# Fitting a nanobody to a DUF771 protein

Target, a DUF771 domain-containing protein from Bacillaceae: MKLSLHDLPVSEQAVYTALKELPLEEKKTLWRLLQYTNKDHICLIPFPTANVAALNAKNIIVENPNYRGSGKSYYVLRNAPHLMKKLQAFAGRPNPLS

Starting nanobody: QVQLQESGGGLVQPGGSLRLSCAASGFTVRNYFMSWVRQAPGEGREWVSYIFPDGGEAYYADSVKGRFTIARDNVKNTLYLLMDSLKSDDTAVYYCARFPVYRPGTTVVVGTEVWGQGTQVTVSS

This is the structural model for those sequences.
């Protein structure tokens, strides 16, 4: 990972540590979702996979109760906005969580 | 008019291969989640695979992982499902579907759910 823990607010450091401890397939899934997560921390996918369900169970993502359309909408890293911005800055590059 | 038109279904022996096609009109497939969903006789719809917008990665249901490949041809505006090592359990009507996305930087949903007419795949034992 090219992202240093010390680059983050103290309040987000525990979140970063939790992400680093995720199983590989969950890290890959989260990385993919971040590519499609907007500035309001929201993503939308057609169908949840087992890895999406696992991230939801760990509160890394949280189902968006305000979405009523087709597919499933999730909030992503609302408690770690600086971490999310830094991770998204690596978009189009190798996954920094690997 | 937004339309999806599947083709390529048919009768095939176990272990055989098929390629399904889904021609899209009225929108650009690159801009949406595109998916394949199947329905076996007497059962509900089961998602098979979907591909993220743009150059996105593809996801697969466990039942087809390693045997099926979803692909998108942005020049032809067409979605494909390459099916290998077919089993009798794969017998179903296969639907191509478009799913909506968020407009970048907003909570505004772009597009609607759109389905094709379906194409029958029969794997006879």
């Amino acid at each position: 990972m090219k992202l240093s823990l010390h680059d983050l607010p103290v309040s987000e450091q525990a979140v970063y540590t939790a992400l680093k401890e995720l199983p590989l397939e969950e890290k890959k899934t989260l990385w993919r979702l971040l590519q499609y997560t907007n500035k309001d921390h929201i993503c939308l996918i057609p169908f949840p996979t087992a890895n999406v369900a696992a991230l939801n169970a760990k509160n890394i993502i949280v189902e968006n109760p305000n979405y009523r359309g087709s597919g499933k909408s999730y909030y992503v890293l609302r408690n770690a906005p600086h971490l999310m911005k830094k991770l998204q800055a690596f978009a189009g590059r190798p996954n920094p969580l690997s | 008019q937004v339309q999806l038109q599947e083709s390529g279904g048919g009768l095939v022996q176990p272990g055989g291969s098929l390629r399904l096609s889904c021609a899209a009109s009225g929108f650009t497939v690159r801009n949406y989640f595109m998916s394949w969903v199947r329905q076996a006789p007497g059962e509900g719809r089961e998602w098979v695979s979907y591909i993220f917008p743009d150059g996105g990665e593809a996801y697969y249901a466990d039942s087809v992982k390693g045997r099926f490949t979803i692909a998108r041809d942005n020049v032809k505006n067409t979605l494909y499902l390459l099916m290998d090592s077919l089993k009798s359990d794969d017998t179903a009507v296969y639907y191509c579907a478009r799913f909506p996305v968020y407009r970048p930087g907003t909570t505004v949903v772009v597009g609607t759910e759109v389905w094709g007419q379906g194409t029958q795949v029969t794997v006879s034992s």

The site includes the target's helical Arg32 and Tyr36, a strand from Ile42 to Ile45, and loops bearing Asn38 to Asp40, Pro46, Phe47, Thr49 and Ser70. All structures and binding outcomes here are computed, and none is measured.

Numbering runs sequentially along each chain, without an antibody scheme. Below, residues belong to the binder unless marked as the target's. Each variant is built on the baseline, the best design so far.

## 1. Positions 99, 101, 102 and 105

In CDR3, Phe99 rests on target Pro46, Phe47 and Ser70, while Tyr102 lines the strand and hydrogen-bonds to target Ser73. Val101 and Gly105 only graze the surface. Is combining p.Phe99Glu, p.Val101Trp, p.Tyr102Glu and p.Gly105Asn likely to hurt the interaction?

Prediction: Yes, it likely hurts badly. No reliable pose emerges. Charged glutamates probably suit these largely nonpolar patches poorly, though no substitution is tested alone.

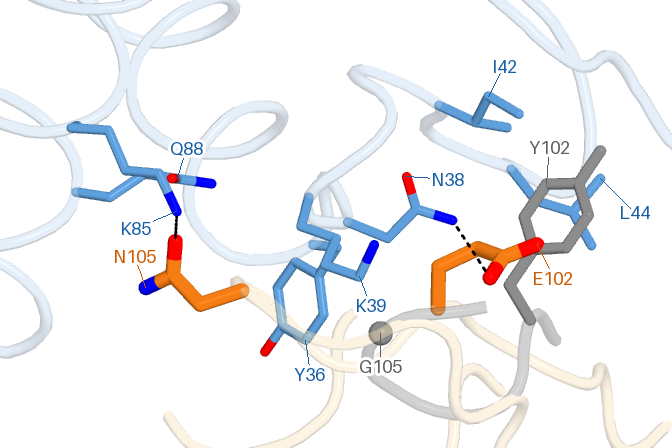
Substitutions p.Tyr102Glu and p.Gly105Asn, with old side chains gray, new ones orange, and target residues including Asn38, Ile42 and Leu44 blue. In every panel, a dashed line is a polar contact in that particular model; the text follows the consensus of the predictions, so the two can differ.

## 2. Positions 50, 52, 102 and 109

In CDR2, Tyr50 covers target Pro46 and Phe47, and Phe52 meets target Arg32, Tyr36 and Ile45. Tyr102 lines the strand, and Val109 brushes target Tyr67. How do p.Tyr50Phe, p.Phe52His, p.Tyr102Gly and p.Val109Gly affect the thermodynamic favourability of binding?

Prediction: It is expected to fall sharply. The binder cannot be placed with confidence. Losing the ring at 102 is one plausible cause among several.

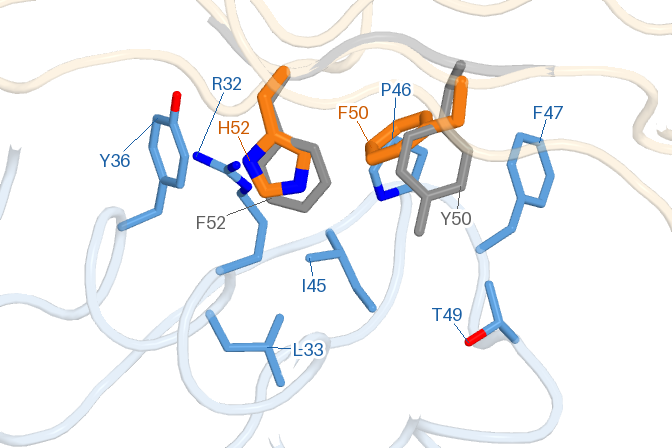
Substitutions p.Tyr50Phe and p.Phe52His, laid onto the earlier pose, near target Arg32, Tyr36 and Phe47.

## 3. Position 50

Besides covering target Pro46 and Phe47, Tyr50 hydrogen-bonds to the latter's backbone. Could p.Tyr50Leu cost the binder some grip?

Prediction: Yes, the modelled grip loosens greatly, leaving no dependable pose. Leucine is hydrophobic but probably cannot replace a broad, flat ring against this loop.

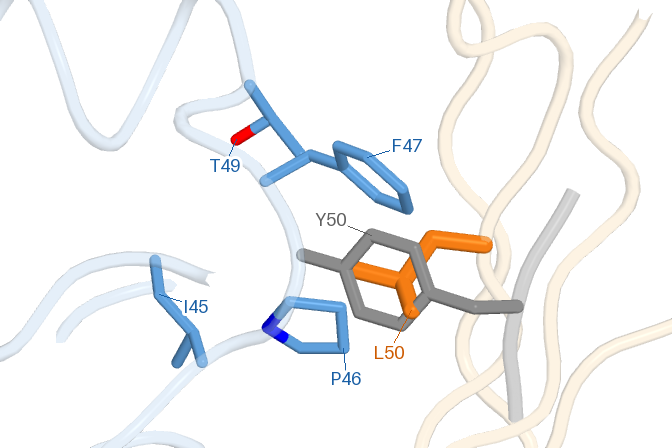
Substitution p.Tyr50Leu beside target Pro46 and Phe47.

## 4. Positions 33 and 50

Phe33, in CDR1, lies against target Leu44, Ile45 and Pro46, and Tyr50 against target Pro46 and Phe47. Are p.Phe33Val and p.Tyr50Arg likely to harm the interaction?

Prediction: Yes, severe harm is expected. The pose becomes uncertain, plausibly because a hydrophobic patch loses two partner rings and is offered a charge.

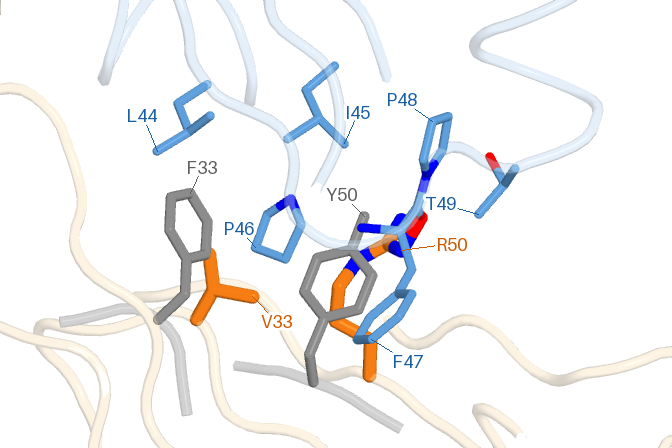
Substitutions p.Tyr50Arg and p.Phe33Val near target Leu44 to Thr49.

## 5. Positions 33, 35, 52 and 59

Phe33 and Phe52 both touch target Ile45, Ser35 grazes target Phe47, and Tyr59 leans on target Thr49. What happens to the favourability of binding with p.Phe33Tyr, p.Ser35Asn, p.Phe52Arg and p.Tyr59His?

Prediction: It is computed to drop steeply, with no trustworthy pose. Arg52 might repel target Arg32, but the substitutions cannot be judged separately.

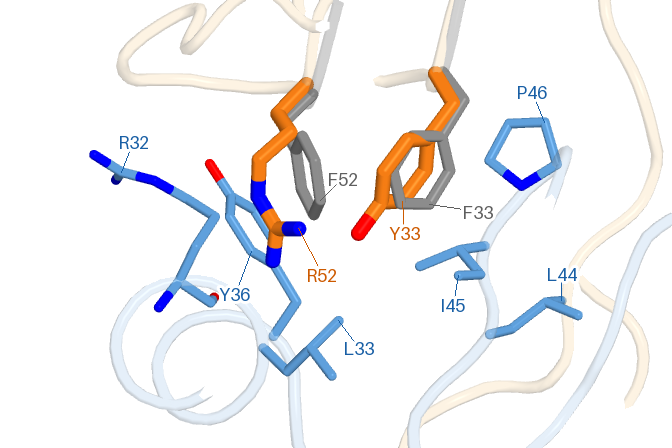
Substitutions p.Phe52Arg and p.Phe33Tyr, laid onto the earlier pose, near target Arg32, Tyr36 and Ile45.

## 6. Positions 99 and 107

Phe99 contacts target Pro46, Phe47 and Ser70, and Thr107 contacts target Asp40. Could p.Phe99Val with p.Thr107Asn weaken the binder's hold?

Prediction: Yes, the predicted hold is far weaker. No convincing complex forms, perhaps because valine is too short to span both target loops.

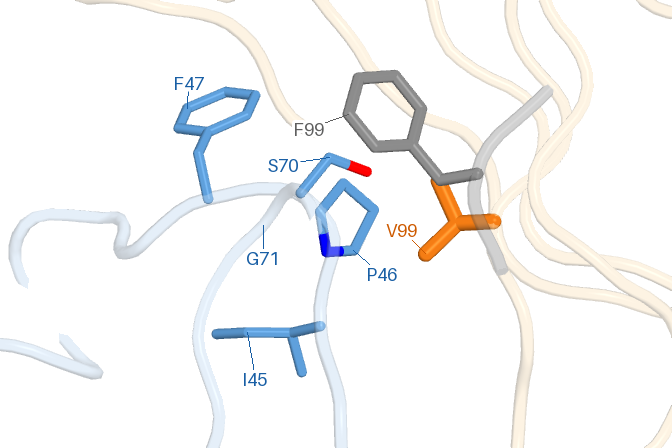
Substitution p.Phe99Val near target Pro46, Phe47 and Ser70.

## 7. Positions 32 and 106

Tyr32, in CDR1, makes no lasting contact, while the Thr106 backbone bonds to target Asn38. Are p.Tyr32Phe and p.Thr106Ser likely to hurt the interaction?

Prediction: No, they are expected to help, and this variant becomes the baseline. Ser106 pairs backbone to backbone with target Lys39. Phe33 and Asp54 gain contact with target Tyr36, and Pro100 moves from target Ser70 to Leu44. Tyr102 loses its bond to target Ser73, and Thr107 its packing against target Asp40. The loops may settle better, through either substitution.

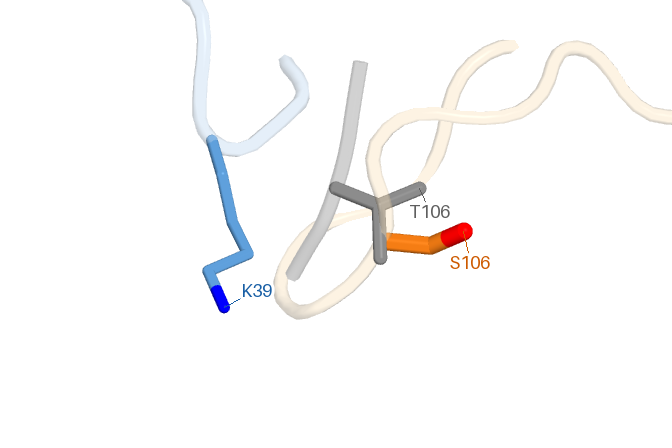
Substitution p.Thr106Ser near target Lys39, with the old binder laid onto the new pose.

## 8. Position 50

Tyr50 sits against target Pro46 and Phe47, bonding to the latter's backbone. How does p.Tyr50Phe affect the favourability of binding?

Prediction: It is computed to rise, giving a new baseline. Phe50 forfeits the hydrogen bond but keeps the packing and adds target Thr49. Phe99 gains target Leu44 and Gly71, and Glu113 bonds to target Tyr67. The ring appears to matter more than its hydroxyl.

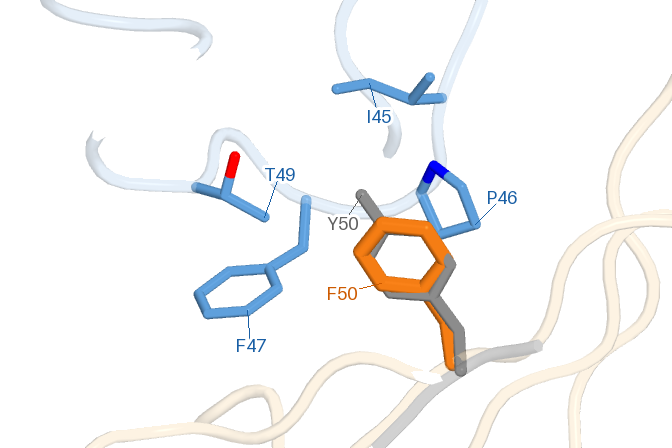
Substitution p.Tyr50Phe beside target Pro46, Phe47 and Thr49.

## 9. Positions 31, 50, 107 and 109

Phe50 touches target Pro46, Phe47 and Thr49, and Thr107 skims target Asn38 to Asp40. Asn31 and Val109 lack stable contacts. Could p.Asn31Arg, p.Phe50Tyr, p.Thr107Ser and p.Val109Pro cost some grip?

Prediction: No, the modelled grip stays much as before, and the baseline stands. Tyr50 recovers its hydrogen bond, and Ser107 bonds to target Asn38 and Asp40. These gains may be offset as Phe99 leaves target Leu44 and Ser106 releases target Lys39.

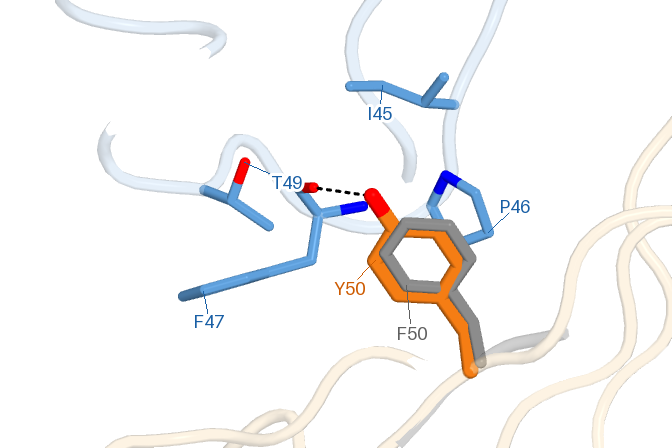
Substitution p.Phe50Tyr near target Pro46, Phe47 and Thr49.

## 10. Positions 104 to 107

Pro104 rests on target Gln35 and Gln88. Ser106 bonds to target Lys39, which Gly105 and Thr107 brush. How does the favourability of binding respond to p.Pro104Asp, p.Gly105Arg, p.Ser106Arg and p.Thr107Phe?

Prediction: It is expected to plunge. The pose shifts, and although Arg105 meets target Lys39 and Phe107 meets target Asp40, positions 104 and 106 disengage. Replacing proline and glycine may disturb the shape of CDR3.

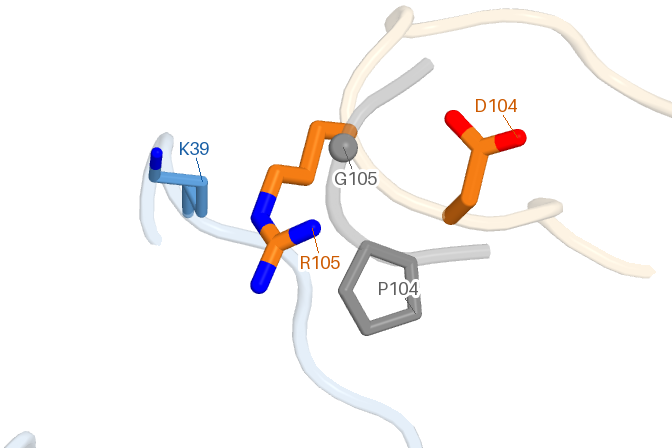
Substitutions p.Pro104Asp and p.Gly105Arg near target Lys39, with the old binder laid onto the new pose.

## 11. Position 105

Gly105 scarcely reaches target Lys39. Is p.Gly105Asp likely to hurt the interaction?

Prediction: No, the predicted interaction stays about the same, and the baseline keeps glycine. Asp105 forms no salt bridge with that lysine, suggesting that a nearby opposite charge is not enough. Glu113 loses its bond to target Tyr67 at little apparent cost.

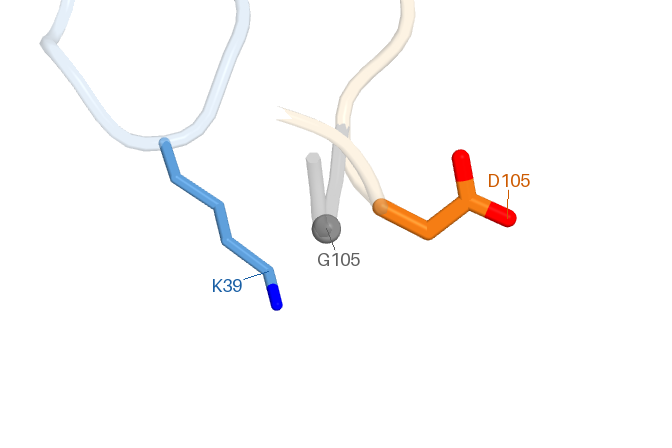
Substitution p.Gly105Asp beside target Lys39.

## 12. Position 107

Thr107 lightly touches target Asn38, Lys39 and Asp40. How is the favourability of binding affected by p.Thr107Glu?

Prediction: It is essentially unaffected in the model, so the baseline stands. Glu107 forms a salt bridge with target Lys39, but the cost of shedding water and fixing flexible side chains may cancel the gain.

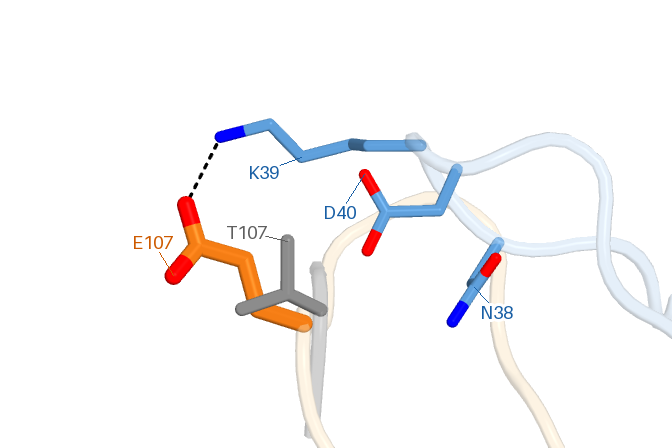
Substitution p.Thr107Glu near target Asn38, Lys39 and Asp40.

## 13. Positions 57, 99, 106 and 113

Glu57 forms a salt bridge with target Arg32, and Phe99 spans target Leu44, Pro46, Ser70 and Gly71. Ser106 bonds to target Lys39, and Glu113 to target Tyr67 and Ser70. Could p.Glu57Asn, p.Phe99Val, p.Ser106Gly and p.Glu113Asp loosen the grip?

Prediction: Yes, the computed grip loosens greatly. The salt bridge and the bond from 106 vanish, Val99 keeps only target Pro46, and Asp113 only target Ser70. Shortening several side chains probably sacrifices too much reach.

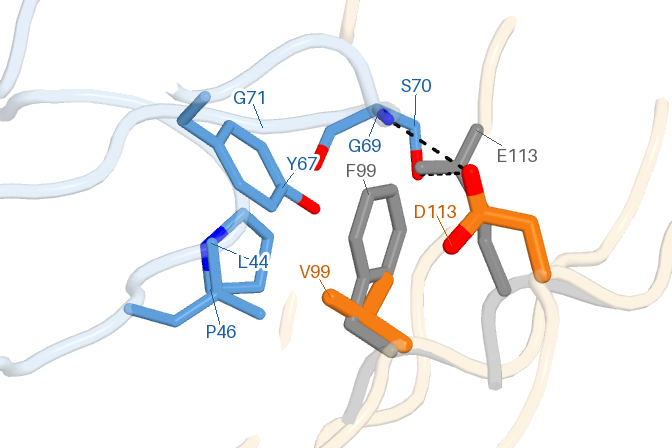
Substitutions p.Glu113Asp and p.Phe99Val near target Pro46, Tyr67 and Ser70.

## 14. Positions 33, 50, 99 and 107

Phe33, Phe50 and Phe99 converge on target Pro46, while Thr107 skims target Asn38 to Asp40. Are p.Phe33Ala, p.Phe50Tyr, p.Phe99Leu and p.Thr107Ser likely to damage the interaction?

Prediction: Yes, heavy damage is expected. Ala33 disengages, Leu99 retains only target Pro46, and Glu113 loses part of its hydrogen bonding. Tyr50 bonds to target Phe47, and Ser107 stays peripheral. Variant 9 tolerates those last two substitutions, so the missing rings are the likelier cause.

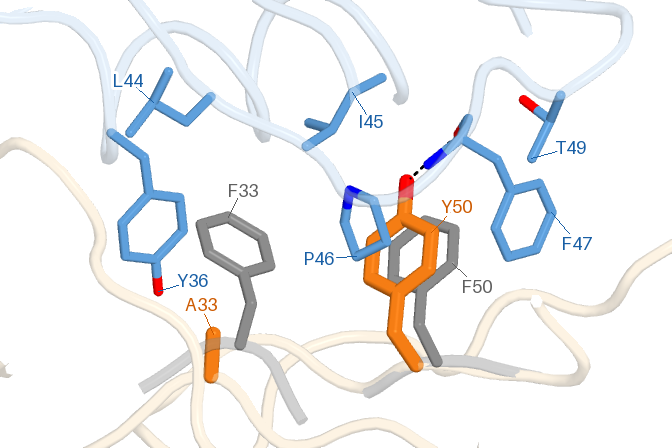
Substitutions p.Phe50Tyr and p.Phe33Ala near target Tyr36, Pro46 and Phe47.

## 15. Position 50

Phe50 covers target Pro46, Phe47 and Thr49. What does p.Phe50Val do to the favourability of binding?

Prediction: It is computed to go down. Val50 reaches only target Pro46, and Glu113 loses its bond to target Tyr67. As with leucine, an aliphatic side chain seems a poor stand-in for a ring.

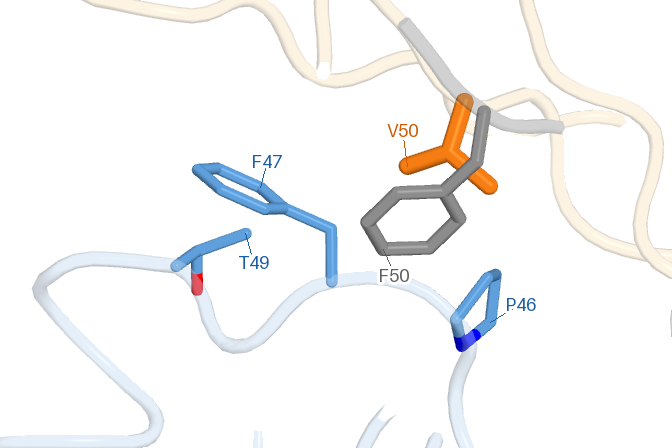
Substitution p.Phe50Val beside target Pro46, Phe47 and Thr49.

## 16. Positions 50, 106, 108 and 109

Phe50 covers the same loop, Ser106 bonds to target Lys39, and Val108 and Val109 have no lasting contacts. Could p.Phe50Tyr, p.Ser106Thr, p.Val108Lys and p.Val109Ala cost some grip?

Prediction: No, the modelled grip tightens, and this becomes the baseline. Tyr50 trades target Thr49 for a bond to the target Phe47 backbone. Thr106 keeps the backbone pairing, Thr107 gains a backbone bond to target Asn38, and Phe99 leaves target Leu44. Lys108 and Ala109 remain unengaged, so the contacts do not clearly explain the gain.

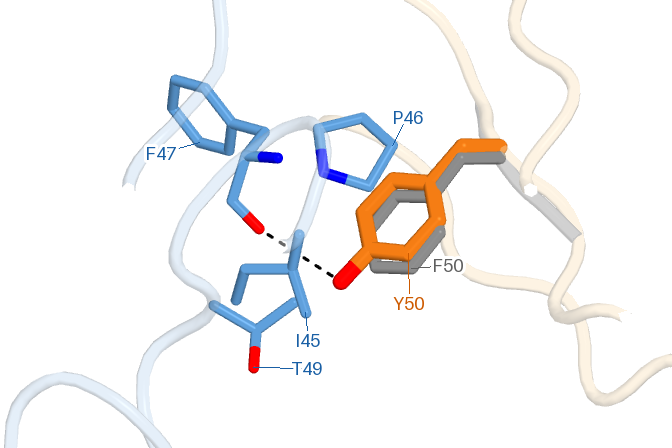
Substitution p.Phe50Tyr beside target Ile45, Pro46, Phe47 and Thr49.

## 17. Position 59

Tyr59, in CDR2, leans on target Thr49. Is p.Tyr59Asp likely to hurt the interaction?

Prediction: No, little change is expected, and the baseline keeps tyrosine. Asp59 still touches target Thr49 and adds a salt bridge to target Arg32, which may compensate for the lost ring.

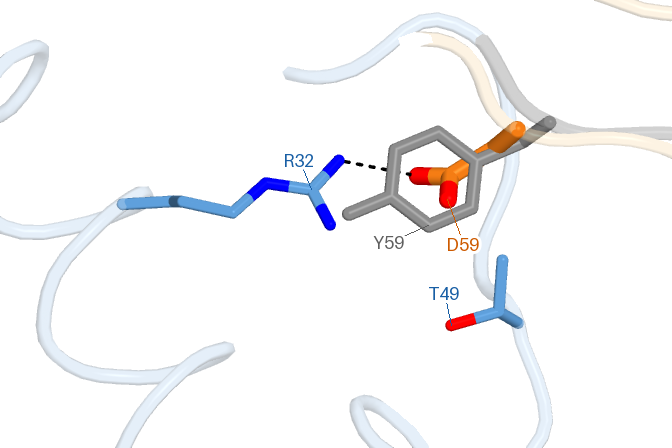
Substitution p.Tyr59Asp near target Arg32 and Thr49.

## 18. Positions 53 and 113

Pro53 holds target Tyr36 through packing and a backbone hydrogen bond, and Glu113 bonds to target Tyr67 and Ser70. How do p.Pro53Phe and p.Glu113Ser affect the favourability of binding?

Prediction: It is computed to fall sharply. Phe53 still touches target Tyr36, but neither it nor Asp54 bonds there, and Ser113 disengages. Lost hydrogen bonds at either site could be responsible.

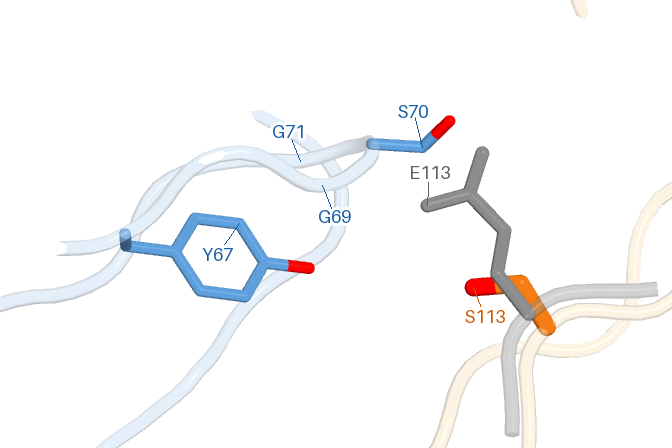
Substitution p.Glu113Ser near target Tyr67 and Ser70.

## What the predictions favour

The best design overall is variant 16: QVQLQESGGGLVQPGGSLRLSCAASGFTVRNFFMSWVRQAPGEGREWVSYIFPDGGEAYYADSVKGRFTIARDNVKNTLYLLMDSLKSDDTAVYYCARFPVYRPGTTKAVGTEVWGQGTQVTVSS

It has a confident modelled interface and is predicted to be far better than the start. Positions 50 and 106 have reverted, leaving p.Tyr32Phe, p.Val108Lys and p.Val109Ala. None steadily touches the target, so any benefit is probably indirect, perhaps through loop shape.

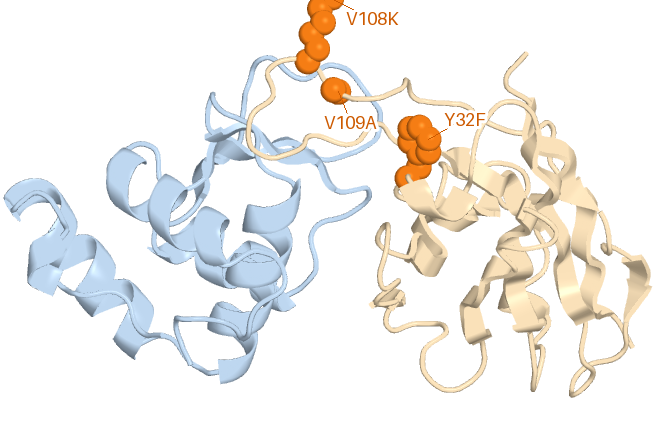
The final complex, with the target pale blue, the binder pale orange and side chains that differ from the start as orange spheres.

The predictions favour aromatic rings at binder positions 33, 50 and 99, gathered around target Pro46. The evidence is cleanest at 50, where phenylalanine or tyrosine serves and leucine or valine falls short.

Combined substitutions suggest, less directly, keeping Tyr102 along the target strand, Phe52, Pro53 and Glu57 against target Arg32 and Tyr36, Pro104 against target Gln35 and Gln88, and a long acidic side chain at 113 for target Ser70. Serine or threonine at 106 supports backbone pairing with target Lys39.

Extra salt bridges from 59 or 107 bring no clear predicted gain. The changes to avoid are shrinking the central rings, replacing them with charges, and rewriting positions 104 to 107 wholesale.